Mutations in a nanobody designed against a UBC core domain-containing protein

The target was a eukaryotic UBC core domain-containing protein: MILPWDGGTFKLTLQFTEDYPNKPPTVRFVSRMFHPNIYADGSICLDILQNQWSPIYDVAAILTSIQSLLCDPNPNSPANSEAARMFSENKREYNRRVREIVEQSWTAD

The starting binder was a nanobody (VHH) of 115 residues: QLQLVESGGGLVQAGGSMRLSCAASRNIIDYTVGWHRQAPGKQRELVAKIDDTTTYYADSVKGRFTISRDNTKNTVYLQMNSLKVEDTAVYYCAAVDTRTLKEYWGQGTQVTVSS

Here is the predicted structure of the unmutated complex.
């Protein structure tokens, strides 16, 4: 990943229910994030975790999709309006803010 | 493009055993591979899946079915033991590329369990 998120180490929780793999696990960031599709509480607006889930998907597929989302925000699922606005209107400032988040990820518990 | 070809289906008596094979046209190490089945008039259901580290089985087949992978032959197997009439279905091999999430499906193989 050569985008502003490169080099970050971010913590996620995956909570599996007895309905897995028929339903996706609940996935939430513990680390602080700044991204158009990630809510302040760490929940993720991502279609494969909702109505586009497939029972054959595994943890690797989930992580791949989240990584792709970090690099390529979805304008149709805004969860953080400040990040979404900055991504579309001031990419340089967006990248700077993301780099700050990446640096915080190196020292967070 | 990944192509998947199922084989091994056919007619078997209840209590019998059968092994299905899913041959992939390329290396499948970065894929999650699963077997689904569809009985007449029912929706397709996941029966078993295997990724690099773990396996999953539907409750209806646990203890009777075993999924395995031979990476040297790019093949995934479903060993079906203690077969029941209710296992009668068309069995489909499916694979998901964990890098792209693209799904690939085989043509299906009929398994018929007679009493």
């Amino acid at each position: 990943m050569i985008l502003p998120w490169d080099g970050g180490t971010f913590k996620l929780t995956l909570q599996f229910t007895e309905d897995y793999p028929n339903k996706p696990p609940t996935v939430r960031f513990v680390s602080r994030m700044f991204h158009p599709n990630i809510y302040a509480d760490g929940s993720i607006c991502l279609d494969i975790l909702q109505n586009q889930w497939s029972p054959i998907y595994d943890v690797a597929a989930i992580l791949t999709s989240i990584q792709s989302l970090l690099c390529d925000p979805n304008p149709n699922s805004p969860a953080n309006s400040e990040a979404a606005r900055m991504f579309s209107e001031n990419k340089r400032e967006y990248n700077r803010r993301v780099r700050e988040i990446v640096e915080q990820s190196w020292t967070a518990d | 493009q990944l192509q998947l070809v199922e084989s091994g289906g056919g007619l078997v008596q209840a209590g019998g055993s059968m092994r299905l094979s899913c041959a992939a046209s390329r290396n499948i190490i970065d894929y999650t591979v699963g077997w689904h089945r569809q009985a007449p008039g029912k929706q397709r259901e996941l029966v078993a899946k295997i990724d690099d580290t773990t396996t999953y089985y539907a409750d209806s087949v646990k203890g009777r079915f075993t999924i395995s992978r031979d990476n040297t032959k790019n093949t995934v197997y479903l060993q079906m033991n203690s077969l029941k009439v209710e296992d009668t279905a068309v069995y489909y091999c499916a694979a998901v590329d964990t890098r792209t999430l693209k799904e690939y499906w085989g043509q299906g193989t009929q398994v018929t369990v007679s009493s």

Residues are numbered sequentially along each chain, not by an antibody scheme. The target site comprised two loop segments, Tyr20 to Asn22 and Ser54 to Asp58, together with the helical residues Ile48, Ala60, Ala61, Thr64 and Ser65. All structures and binding changes were computational predictions, not measurements. Each candidate was compared with its parent, the best design up to that point.

The first candidate combined T32D and V33K in CDR1. The starting nanobody could not be placed reliably on the target, so none of its residues had assignable contacts. The predicted effect was negative. With two new charges the binder still lacked a dependable pose, and the starting design remained the parent.

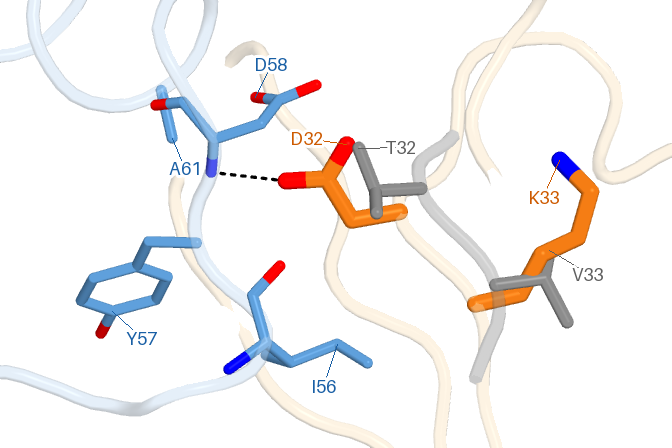
T32D and V33K with target Ile56, Tyr57, Asp58 and Ala61, showing old side chains in gray, new ones in orange and target residues in blue. Dashes in these pictures mark polar contacts in a single prediction; the description keeps to bonds found in a majority of the models.

V33L in CDR1 was next paired with K49V in CDR2, enlarging one aliphatic side chain and removing a positive charge. This pair also had a negative predicted effect and was dropped. Its placement was too uncertain to suggest a cause.

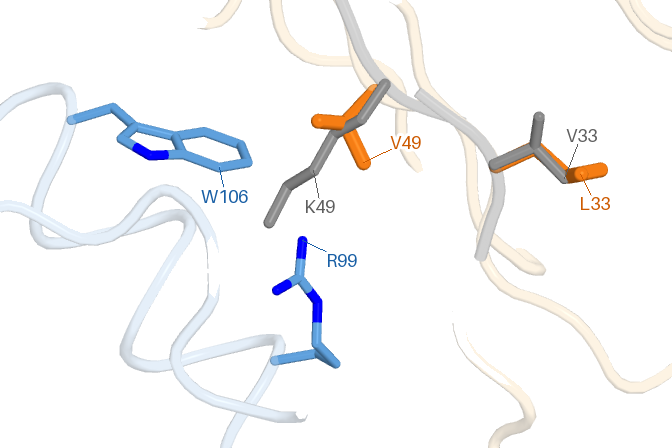
K49V and V33L with target Arg99 and Trp106, the old binder superimposed on the new pose.

Y56F removed a hydroxyl from CDR2, while E103Y replaced an acid in CDR3 with an aromatic ring. Together they were negative for predicted binding. No trustworthy interface emerged, and their contributions could not be separated.

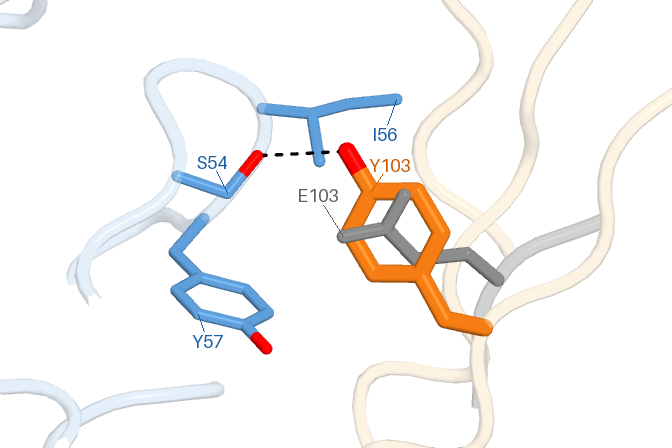
E103Y with target Ser54, Ile56 and Tyr57.

A94R put a long, cationic side chain in place of a methyl group at the base of CDR3. The predicted effect was negative, and the binder's position stayed unresolved.

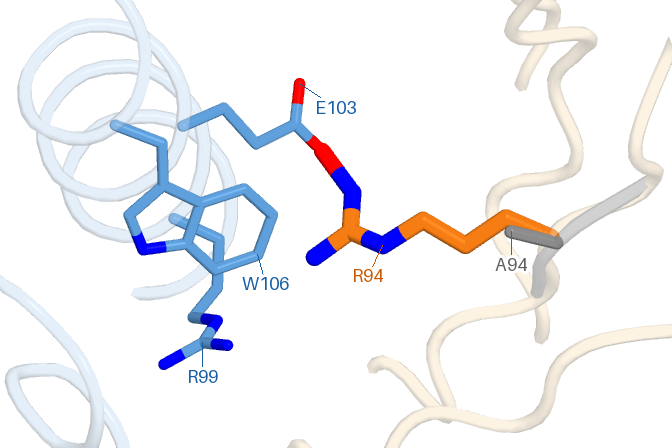
A94R with target Arg99, Glu103 and Trp106, the old binder superimposed on the new pose.

Another candidate added an acid to CDR1 with V33E and a bulky ring to CDR3 with A95F. The prediction was negative, again without reliable contacts to explain it. Binder Val33 had only been changed alongside other residues, so its own role was unknown.

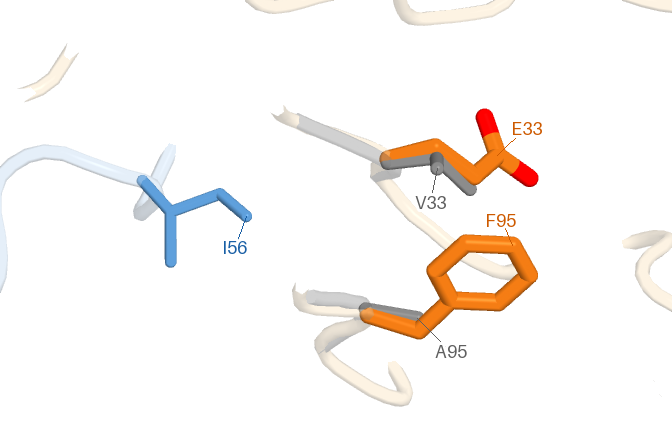
V33E and A95F with target Ile56.

Y56L exchanged the CDR2 tyrosine for a smaller, aliphatic residue. Its predicted effect was negative. This hinted that tyrosine was useful here, although the uncertain pose could not show why.

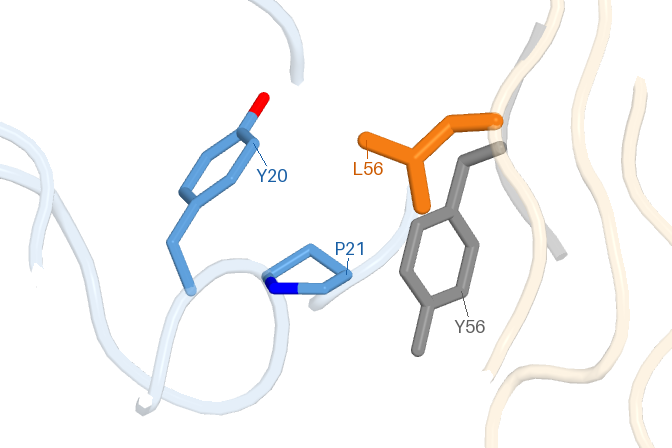
Y56L with target Tyr20 and Pro21.

E103N replaced the CDR3 glutamate with a shorter, neutral amide. The change in predicted binding was negative, and the binder still had no settled position. Simply removing the charge was apparently not enough.

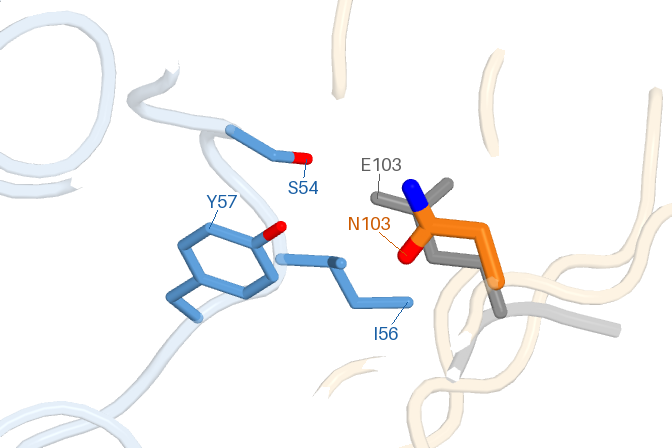
E103N with target Ser54, Ile56 and Tyr57.

D51Y, also made in the starting design, replaced a CDR2 aspartate with tyrosine. The predicted effect was positive. The binder now had an interpretable pose, with Tyr51 resting against target Ala60. A ring probably suited that methyl group better than a carboxylate did, and removing a negative charge near target Asp58 may also have helped. This candidate became the parent.

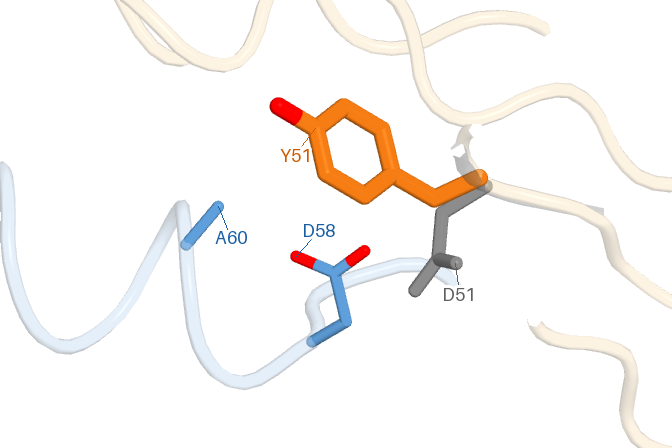
D51Y with target Asp58 and Ala60.

G34P altered a CDR1 glycine that only grazed target Ile56. The predicted effect was strongly negative, and the binder could no longer be placed with confidence. Proline restricts the backbone and lacks an amide hydrogen, so it may have distorted the local fold or crowded target Ile56. Glycine was retained.

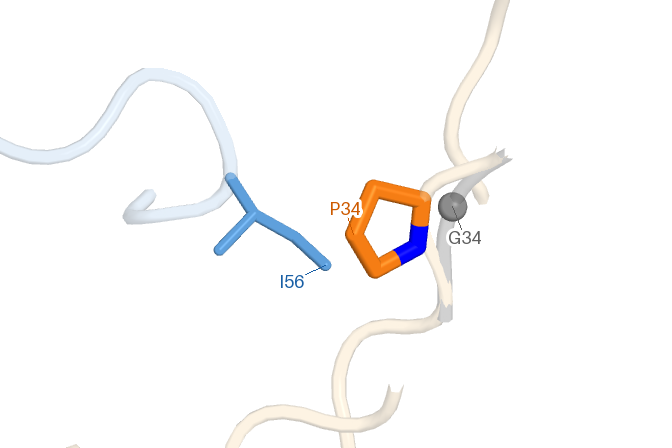
G34P with target Ile56, the variant superimposed on the parent's pose.

K49I and V96E were then introduced together. In CDR2, Lys49 had hydrogen-bonded to target Tyr20 and to the backbone of target Pro55 and Tyr57, while lying against Ile56. In CDR3, Val96 had touched target Ile56 and Tyr57. The pair had a large negative predicted effect and left no reliable pose. An isoleucine side chain cannot make lysine's hydrogen bonds, and glutamate is a poor match for a nonpolar patch, so either mutation could have been responsible. Neither was kept.

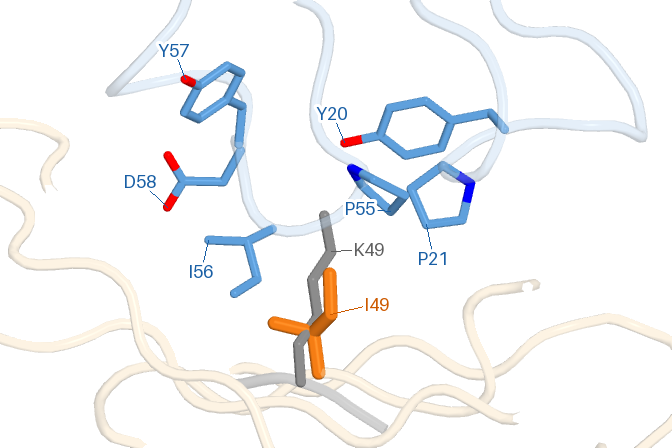
K49I with target Tyr20, Pro21 and Pro55 to Asp58.

E103I replaced the CDR3 glutamate, which in the parent hydrogen-bonded to target Ser54. For predicted binding the change was positive. Ile103 packed against target Ile56 and Tyr57, and binder Leu101 gained a backbone hydrogen bond to target Tyr57 and a contact with Ser65. Meanwhile, binder Thr32 and Lys49 lost their hydrogen bonds to target Asp58 and Tyr20, respectively, and binder Leu46 lost contact with target Pro21. Closer nonpolar packing by CDR3 appeared to outweigh these losses, a benefit that the polar asparagine tried earlier was unlikely to offer. E103I was carried forward with D51Y.

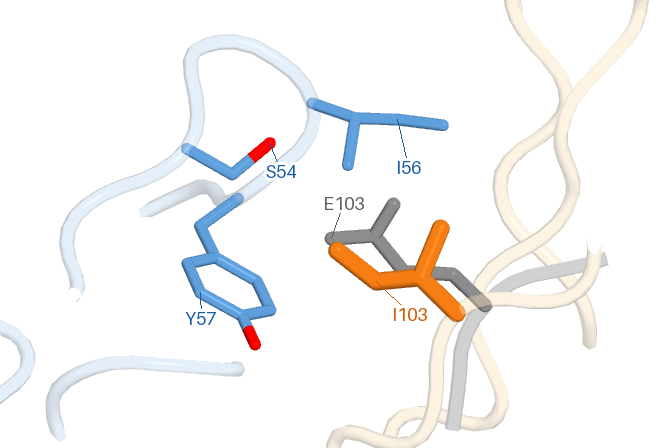
E103I with target Ser54, Ile56 and Tyr57.

D97P and T98K changed adjacent CDR3 residues. Asp97 had no persistent partner on the target, whereas Thr98 touched target Ala60. The predicted effect was positive, and both mutations entered the parent. Pro97 likewise made no stable contact and Lys98 still met Ala60, but binder Leu101 now reached target Ile48, while binder Val96 lost target Tyr57. Proline may have settled the loop into a useful shape, or the more positive charge may have suited a site containing an aspartate. Neither mutation was tested alone.

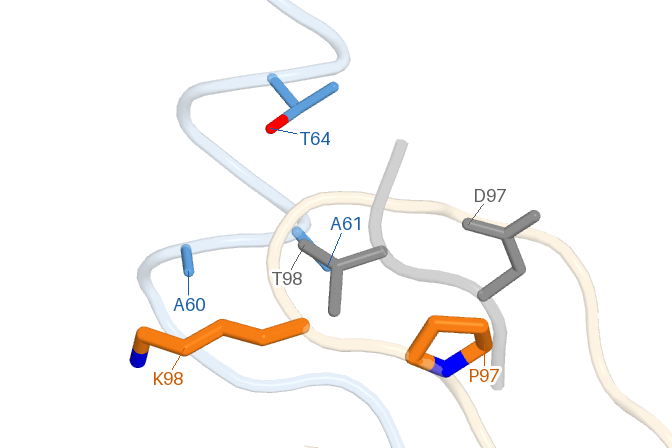
D97P and T98K with target Ala60, Ala61 and Thr64.

Y56N was then combined with A95D. Binder Tyr56 had lain against target Pro21, and binder Ala95 had just brushed target Ile56. The prediction was strongly negative, and the pair was discarded. Asn56 and Asp95 kept those same contacts. Elsewhere, binder Leu101 lost target Ile48, although binder Thr32 regained its hydrogen bond to target Asp58 and binder Val96 again touched target Tyr57. These mixed shifts did not readily account for so large a drop.

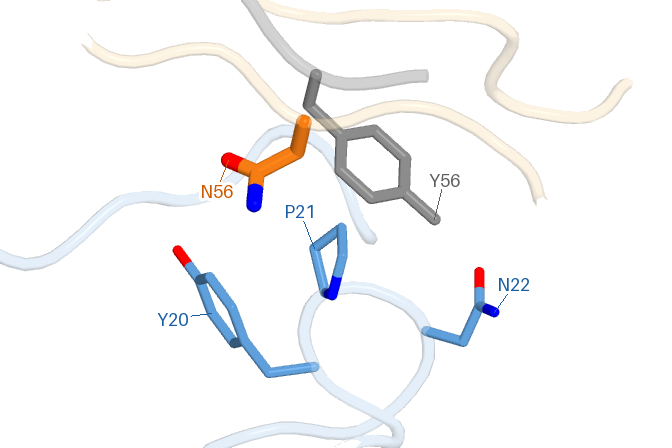
Y56N, from the double mutant, with target Tyr20, Pro21 and Asn22.

Y56N was also made alone, removing the ring that met target Pro21. Its predicted effect was negative, though less so than that of the pair. Asn56 held no lasting contact with the target. Aromatic rings stack well on proline, which may explain why tyrosine was preferred to asparagine here and to leucine earlier. The parent kept Tyr56.

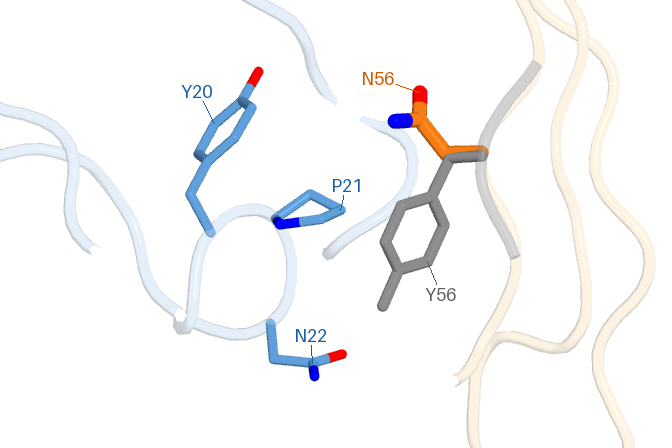
Y56N with target Tyr20, Pro21 and Asn22.

I103L swapped the CDR3 isoleucine, which contacted target Ile56 and Tyr57, for its isomer. A negative predicted effect followed, and isoleucine stayed. Leu103 still touched target Ile56 but no longer Tyr57, and a new contact between binder Thr32 and target Ile56 evidently did not compensate. Side-chain shape therefore seemed to matter as well as hydrophobicity.

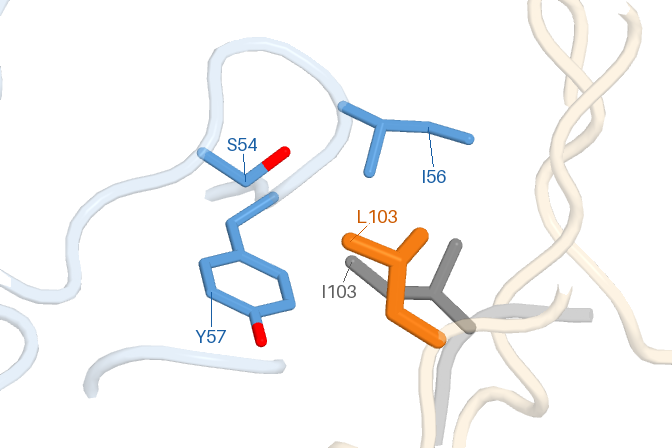
I103L with target Ser54, Ile56 and Tyr57.

A95D on its own replaced the CDR3 alanine that lightly touched target Ile56. The predicted effect was strongly negative. Asp95 made the same marginal contact and binder Val96 regained target Tyr57, so lost contacts were not an evident cause. More plausibly, a carboxylate was costly to shield from water beside a hydrophobic residue. The mutation was rejected, and it probably accounted for much of the drop seen when it was paired with Y56N.

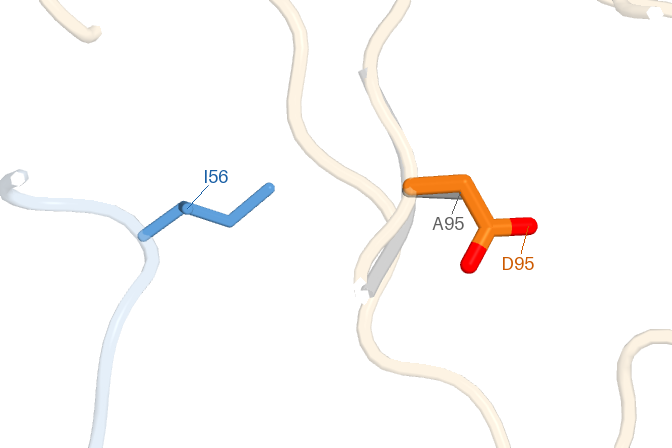
A95D with target Ile56.

The best design overall carried D51Y, D97P, T98K and E103I: QLQLVESGGGLVQAGGSMRLSCAASRNIIDYTVGWHRQAPGKQRELVAKIYDTTTYYADSVKGRFTISRDNTKNTVYLQMNSLKVEDTAVYYCAAVPKRTLKIYWGQGTQVTVSS

Relative to the starting nanobody, the combined predicted effect was strongly positive, and the interface was modelled with moderate confidence.

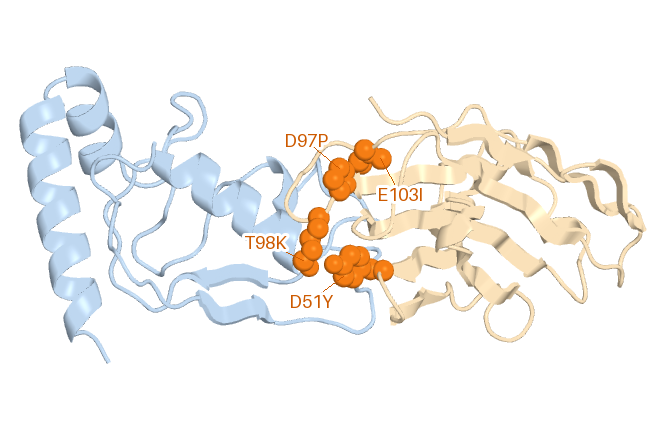
The final complex, with the target in pale blue, the binder in pale orange and side chains that differ from the start as orange spheres.

Overall, the predictions favored a binder that surrounded target Ile56 and Tyr57 with largely nonpolar packing and hydrogen-bonded to the backbone of their loop. In CDR3 this meant aliphatic side chains: Val96 against target Ile56, Ile103 against Ile56 and Tyr57, and Leu101 against Ile48, Tyr57 and Ala61, with its backbone bonded to Tyr57. In CDR2, Lys49 supplied a long hydrogen-bond donor that lay along target Ile56 and reached the backbone of Pro55 and Tyr57, while binder Tyr56 offered a ring to target Pro21. Framework His36 and Leu46 covered target Ile56 and Pro55, respectively. The binder's Pro97 and Lys98 were favored as a pair, with the lysine against target Ala60. Tyrosine was also preferred to aspartate at binder position 51, although its contact with Ala60 was not among those in the final model.

The predictions disfavored aspartate at binder position 95, proline at 34, the joint replacement of Lys49 and Val96 by isoleucine and glutamate, and loss of the ring at 56. At position 103 they preferred isoleucine to both glutamate and the closely similar leucine.